# Mutating a nanobody against an Acinetobacter putative quinol monooxygenase

The site on this putative quinol monooxygenase from Acinetobacter posed a mixed chemical problem. Greasy and polar groups lay side by side across helix and strand, so a binder had to cover the first without leaving the second unpaired. Nothing here was measured: every structure and outcome was computed.

Target: MNNIYIIATMHFLDVNKDELHRELSSIVELSRAESGNIRYDLHQDQLNKNSFVFYEVWEDETTLNTHKTSQHFQDFFAFVNKHATDVTIKNLSLFEL

Starting nanobody: QVQLVESGGGLVQAGGSLRLSCAASGSTFSNAWMGWYRQAPGKQRELVATIFGNWGEIYADSVKGRFTISRDNAKNTVYLQMNSLKPEDTAVYYCRHNLFRSGKRDEYWGQGTQVTVSS

Folding the sequences together gives this model.
Amino acid sequence: MNNIYIIATMHFLDVNKDELHRELSSIVELSRAESGNIRYDLHQDQLNKNSFVFYEVWEDETTLNTHKTSQHFQDFFAFVNKHATDVTIKNLSLFEL
Amino acid sequence: QVQLVESGGGLVQAGGSLRLSCAASGSTFSNAWMGWYRQAPGKQRELVATIFGNWGEIYADSVKGRFTISRDNAKNTVYLQMNSLKPEDTAVYYCRHNLFRSGKRDEYWGQGTQVTVSS
Repeated sequence: MNNIYIIATMHFLDVNKDELHRELSSIVELSRAESGNIRYDLHQDQLNKNSFVFYEVWEDETTLNTHKTSQHFQDFFAFVNKHATDVTIKNLSLFEL
Repeated sequence: QVQLVESGGGLVQAGGSLRLSCAASGSTFSNAWMGWYRQAPGKQRELVATIFGNWGEIYADSVKGRFTISRDNAKNTVYLQMNSLKPEDTAVYYCRHNLFRSGKRDEYWGQGTQVTVSS
């Protein structure tokens, strides 16, 4: 099984707190509902409350690509494109020792 | 200073295709989110597509399945392949360069290229 692991980090600046939380809740809820999603965890930085980290696990590249074309992904990343800074996204493989 | 030069616009009949190009200079291209926006007369500028490095792309609903954004890092160029064009795609198309750094959004815009789709 070739699961895909993702770390995505982003920082939001000058955005309404209630709007940000609605957008974050929506992407988490809808992504977790996808059949190929194994894990979708949102973390908030303890010192910078506008900085967030997503930890995601997808069954394979096909299920990840389905996620990337979903309406909730497209909507969320349009929001990120408008309001976020310092965005990084890494696709990772499990390193087995 | 980032400079963006769009090209590839023009007049095309409905159902036709065009490929827009946006050449960037004066910046580190590979870290930027590059995108295309369009503005029809009397309307607000709207997102068409954005590409995030080599990771992914987003598209406006109205263009999904018809338009494809891509990039060539060696040429510092982003492309928009527009297929199955419709009269409602008529607009000035703008290239956007958005570089995330130090908690501040740095963005640049091109001058735009006209796309006209005749029925």

Numbering ran sequentially along each chain rather than by an antibody scheme. All mutations were in the nanobody, each candidate being built on the best design so far.

## Gly56→Ala + Gly103→Lys

Gly56 in CDR2 had no steady contact, while the backbone of Gly103 in CDR3 hydrogen-bonded to target Asp86. The candidate was predicted to be a looser binder than the starting design. It had no reliable pose, leaving the cause unclear.

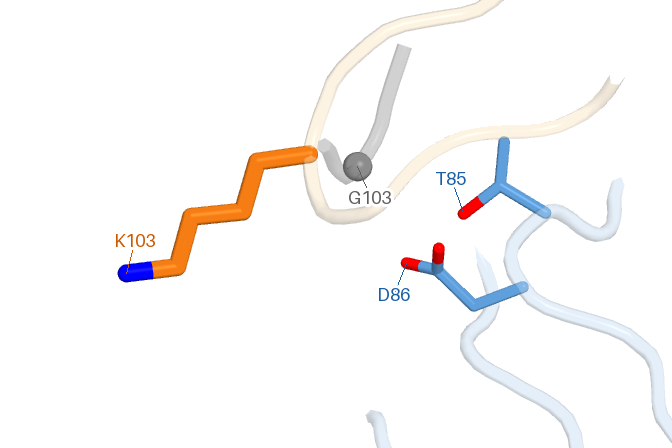
Gly103→Lys near target Thr85 and Asp86, with the old residue gray, the new orange and the target blue. Dashes in these pictures mark polar contacts in a single prediction; the text follows the consensus of the predictions, so the two can differ.

## Arg96→Leu + Phe100→Ser + Arg105→Leu

In CDR3, Arg96 hydrogen-bonded to target Asn81, Phe100 lay against target Ala84 through Val87, and Arg105 grazed target Lys82, His83 and Thr85. This variant was expected to bind far less avidly. No dependable complex emerged, and blame could not be divided among the three.

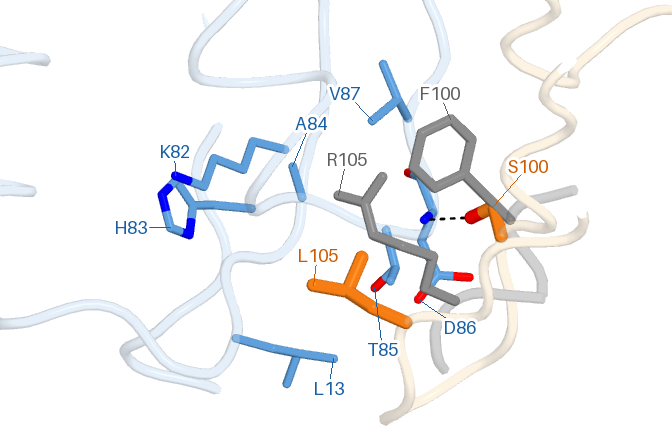
Arg105→Leu and Phe100→Ser beside target Lys82 through Val87.

## Ile58→Arg

Ile58 in CDR2 rested on Phe73, Gln74, Phe77 and Ala78 of the target helix. The takeaway was that predicted binding deteriorated sharply. The pose became uncertain, probably because a long, charged side chain suited this largely nonpolar patch poorly.

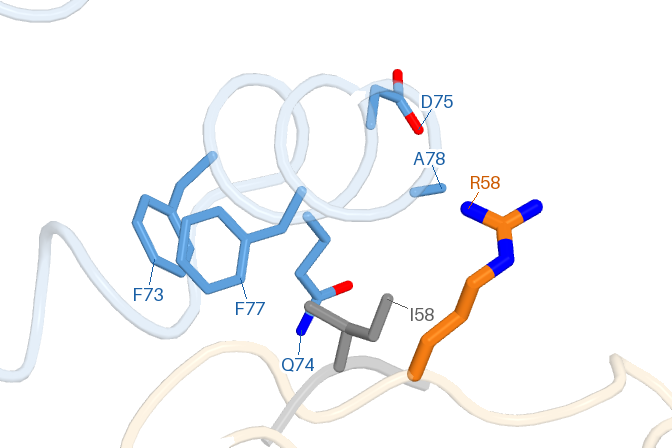
Ile58→Arg near target Phe73, Gln74, Phe77 and Ala78.

## Phe52→Met + Ile58→Lys

Phe52 in CDR2 shared target Phe73 and Phe77 with Ile58. Compared with the best design so far, the pair was predicted to reduce affinity greatly. No credible pose remained. Charge at 58 was again a suspect, though losing the aromatic ring may also have mattered.

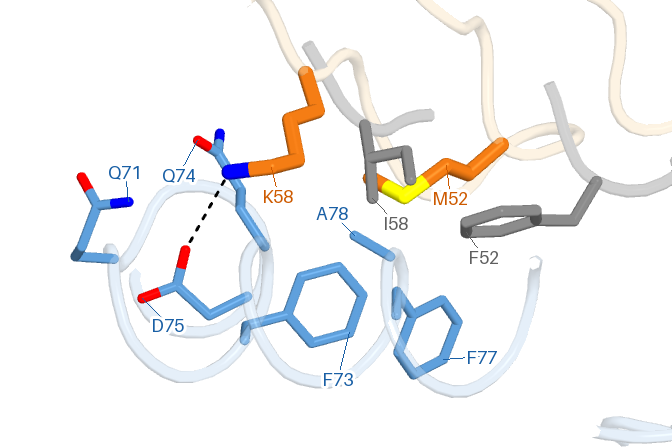
Ile58→Lys and Phe52→Met near target Phe73, Gln74 and Phe77.

## Ile58→Leu + Gly103→Lys

These mutations replaced the isoleucine on the target helix and the glycine bonded to target Asp86. The result was modelled as a much looser binder. With no settled pose, there were no contacts to explain it.

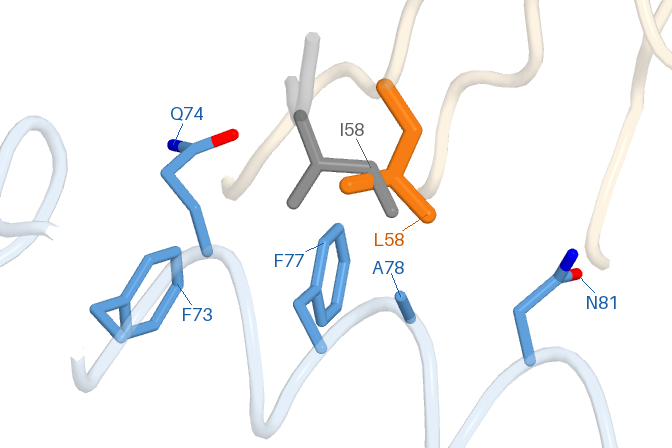
Ile58→Leu beside target Phe73, Gln74, Phe77 and Ala78.

## Leu99→Ile + Gly103→Lys

Leu99 in CDR3 had no lasting contact, and Gly103 offered target Asp86 only its backbone. This candidate was predicted to bind more avidly, and both mutations were carried forward. Lys103 kept the backbone bond and reached target His11, while Ile99 stayed off the target. The added contact may have helped, but Lys103 had also appeared in two weaker candidates, so its value apparently depended on context.

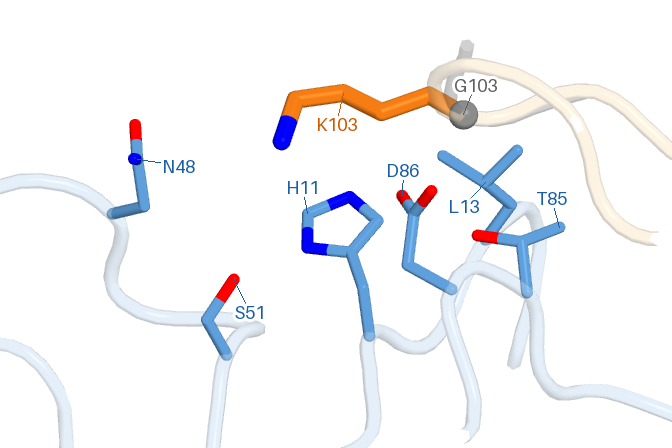
Gly103→Lys near target His11, Thr85 and Asp86.

## Tyr59→Thr + Arg105→Thr

The backbone of Tyr59 in CDR2 bonded to target Gln74. Arg105 now bonded to the backbone of target Asn81 and leaned on target Thr85. Predicted binding fell steeply. The pose was unresolved; threonine may have been too short to replace arginine, though Tyr59 changed too.

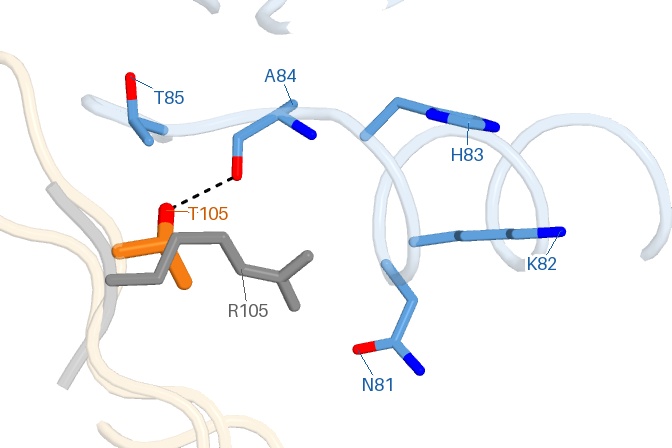
Arg105→Thr beside target Asn81 through Thr85.

## Trp33→Phe + Ile58→Leu

Trp33 in CDR1 covered target Phe77, Val80, Asn81 and Val87, and Ile58 touched target Gln74, Phe77 and Ala78. Together the mutations were predicted to enhance affinity, and both were kept.

Phe33 gave up target Val87 and Leu58 gave up target Gln74. Binder Phe52 gained target Val87 and Ile89, and the backbone of binder Asn54 bonded to target Lys68, while hydrogen bonds from binder Tyr37 and Trp55 to target Asn81 and Asn91 disappeared. The smaller ring perhaps let the nonpolar cluster settle differently, which could explain why Leu58 fared better here than before.

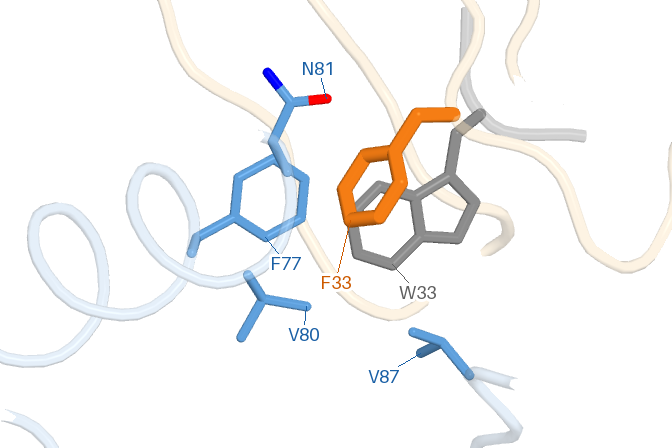
Trp33→Phe against target Phe77, Val80, Asn81 and Val87.

## Asn54→Glu + Gly56→Leu + Arg105→Thr

Asn54 in CDR2 held target Lys68 through its backbone, Gly56 skimmed target Phe73 and Phe77, and Arg105 bonded to the backbone of target Asn81, Lys82 and Ala84. The candidate was computed to be a far looser binder.

Glu54 scarcely reached target Lys68, and Thr105 bonded only to the backbone of target Thr85. Leu56 packed on both phenylalanines, but binder Phe33 and Trp55 lost target Phe77. The leucine may have displaced better packing while the polar anchors weakened.

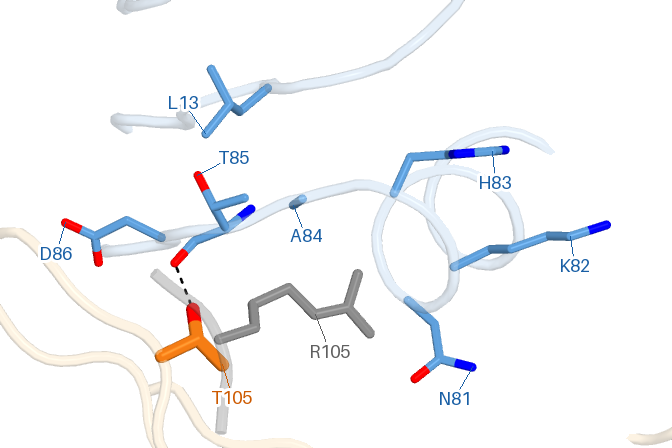
Arg105→Thr near target Asn81, Lys82, Ala84 and Thr85.

## Leu58→Ser + Arg101→Asn

Leu58 sat on target Phe77 and Ala78, while Arg101 in CDR3 only brushed target Asp86. This variant was expected to bind much less avidly. It lacked a trustworthy pose, plausibly because a small polar serine left the helix uncovered, though that change was not isolated.

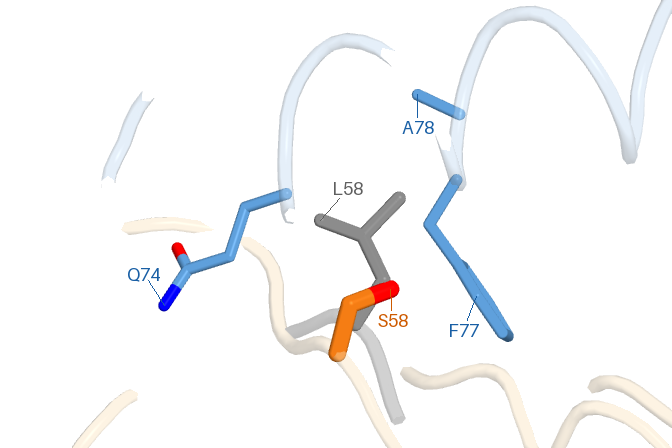
Leu58→Ser, overlaid on the earlier design's pose, near target Gln74, Phe77 and Ala78.

## Asn31→Ser + Phe33→Arg

Asn31 in CDR1 lightly touched target Val87 and Thr88, and Phe33 packed against target Phe77, Val80 and Asn81. In the prediction, binding deteriorated severely. No firm pose was found, and putting charge into the aromatic cluster seemed the likelier cause.

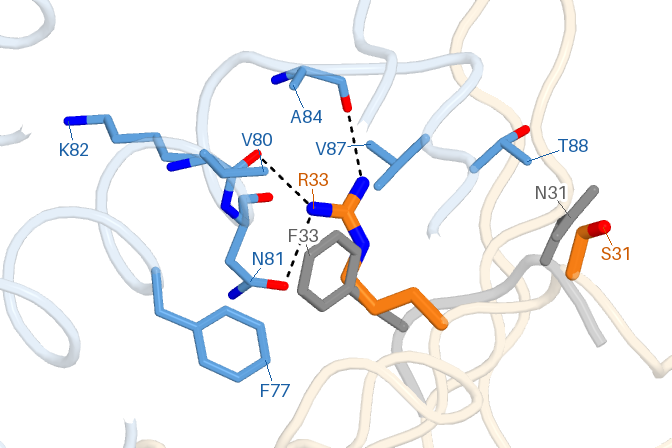
Phe33→Arg and Asn31→Ser near target Phe77, Val80, Asn81, Val87 and Thr88.

## Ala32→Ser

Ala32 in CDR1 made no steady target contact. The mutation was predicted to raise affinity and was retained. Ser32 made none either, but neighboring Asn31 now packed on target Thr88 and bonded to the backbone of target Ile89. The benefit was probably indirect, through the positioning of the loop.

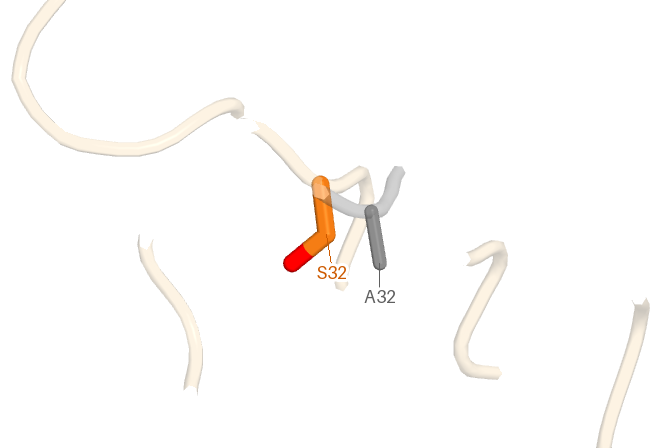
Ala32→Ser, with no target residue close enough to draw.

## Phe52→Pro + Gly56→Leu + Leu58→Met

Phe52 bridged target Phe77, Val87 and Ile89, Gly56 lay just off target Phe73 and Phe77, and Leu58 covered target Phe77 and Ala78. The outcome was a far looser predicted binder. Its placement was indeterminate; proline could have distorted CDR2 as well as removing a central ring, but three mutations shared the result.

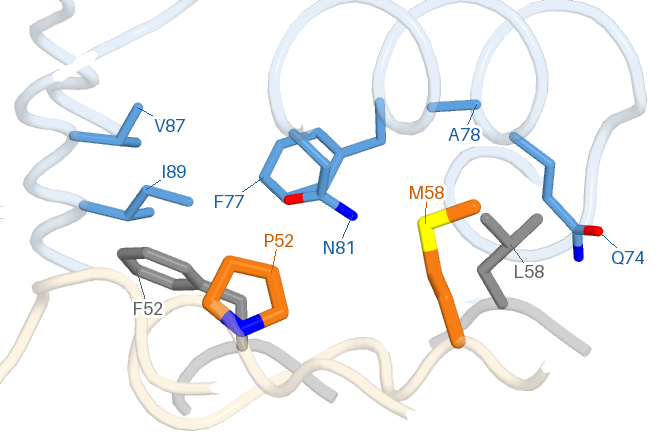
Leu58→Met and Phe52→Pro near target Phe77, Ala78, Val87 and Ile89.

## Gly56→Ala

Gly56 made only glancing contact with target Phe73 and Phe77. The alanine variant was predicted to bind about as well as the best design so far, and glycine stayed. The methyl packed on both rings, but binder Trp55 traded target Met10 and Val80 for Ile6 and Lys68, and binder Asn54 lost its bond to target Lys68. Gains and losses apparently cancelled.

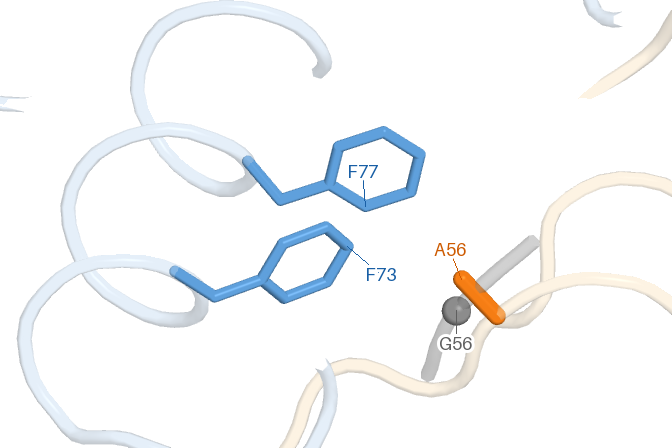
Gly56→Ala beside target Phe73 and Phe77.

## Asn54→Asp + Leu58→Phe

Asn54 hydrogen-bonded to target Lys68 and Asn91, while Leu58 lay on target Phe77 and Ala78. Modelled binding declined heavily. No reliable complex formed, possibly because a rigid ring was too bulky at 58, although this pair alone could not establish that.

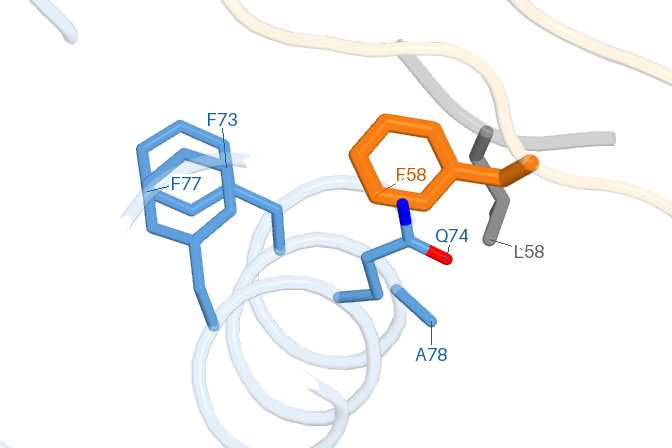
Leu58→Phe near target Phe73, Gln74, Phe77 and Ala78.

## Gly56→Tyr + Arg105→Ile

Gly56 hardly met the two target phenylalanines, and Arg105 bonded to the backbone of target Asn81 and Ala84. The combination was predicted to cut affinity substantially.

Tyr56 packed on target Lys68, Phe73 and Phe77 and bonded to the Lys68 backbone, while Ile105 touched target Leu13 and Thr85. However, the arginine's bonds vanished, as did those from binder Asn31 to target Ile89 and binder Asn54 to target Lys68. New packing apparently could not repay those losses.

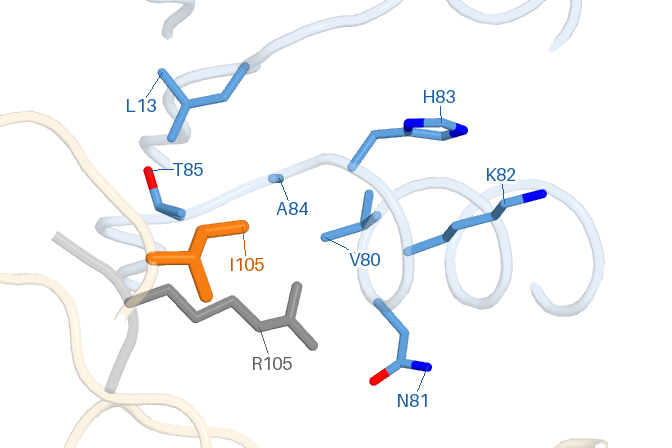
Arg105→Ile near target Leu13, Asn81, Ala84 and Thr85.

## Phe100→Gly

Phe100 lay along target Thr85, Asp86 and Val87. The candidate was modelled as about as tight a binder as the best design so far and was not adopted. Gly100 and binder Ser102 made backbone bonds to target Asp86, while binder Asn31 lost its contacts. Backbone bonding may have compensated for the missing ring.

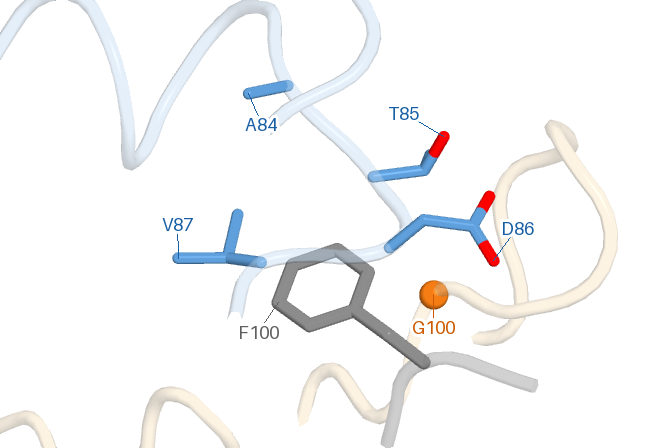
Phe100→Gly beside target Ala84 through Val87.

## Asn54→Asp + Arg96→Ser + Asn98→Thr

Asn54 bonded to target Lys68 and Asn91, Arg96 bonded to target Asn81, and Asn98 in CDR3 had no stable contact. This variant was predicted to bind more avidly, and all three mutations were kept.

Asp54 preserved both bonds, Ser96 and Thr98 had no steady partners, and binder Lys103 lost its backbone bond to target Asp86. The contacts did not explain the gain, though a negative charge near target Lys68 may have helped. Asp54's presence here pointed toward Phe58 as the earlier liability.

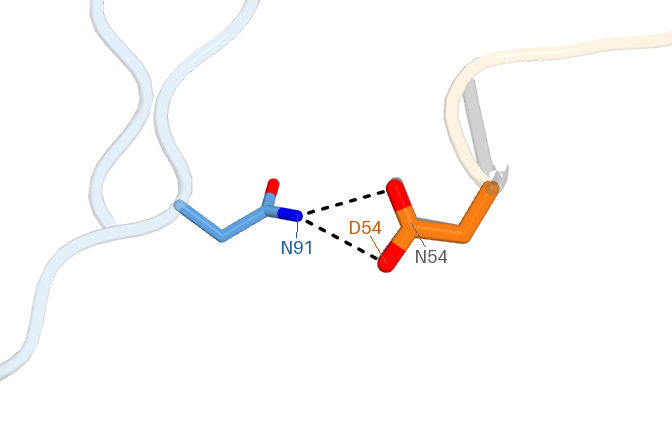
Asn54→Asp next to target Asn91.

## The resulting design and the site's preferences

This last candidate was the best overall, with a confidently modelled interface and far stronger predicted binding than the start. It carried Ala32→Ser + Trp33→Phe + Asn54→Asp + Ile58→Leu + Arg96→Ser + Asn98→Thr + Leu99→Ile + Gly103→Lys.

Final nanobody: QVQLVESGGGLVQAGGSLRLSCAASGSTFSNSFMGWYRQAPGKQRELVATIFGDWGELYADSVKGRFTISRDNAKNTVYLQMNSLKPEDTAVYYCSHTIFRSKKRDEYWGQGTQVTVSS

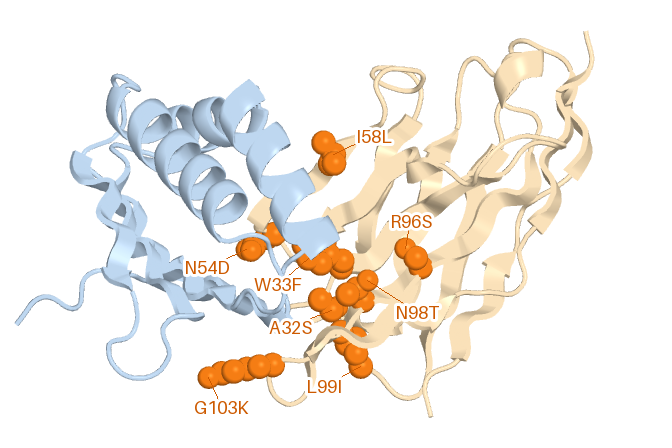
The final complex, with the target pale blue, the binder pale orange and the mutated side chains as orange spheres.

The predictions favored a nonpolar cluster around target Phe77: phenylalanines at binder 33 and 52, a branched aliphatic residue at 58, and Trp55, never mutated, spanning target Met10, Phe73, Phe77, Val80 and Ile89. Around it they favored hydrogen-bonding side chains, with binder Asn31, backed by Ser32, at the target Ile89 backbone, Asp or Asn at 54 beside target Lys68 and Asn91, and Arg105 at the backbone of target Asn81, Lys82 and Ala84. Binder Lys103 added contact with target His11, whereas the Phe100 ring and Arg96 bond appeared dispensable.

The clearest thing to avoid was arginine at binder 58. Other charges in the cluster, residues larger than alanine at 56, and replacement of Arg105 also accompanied large predicted losses, though always alongside other mutations.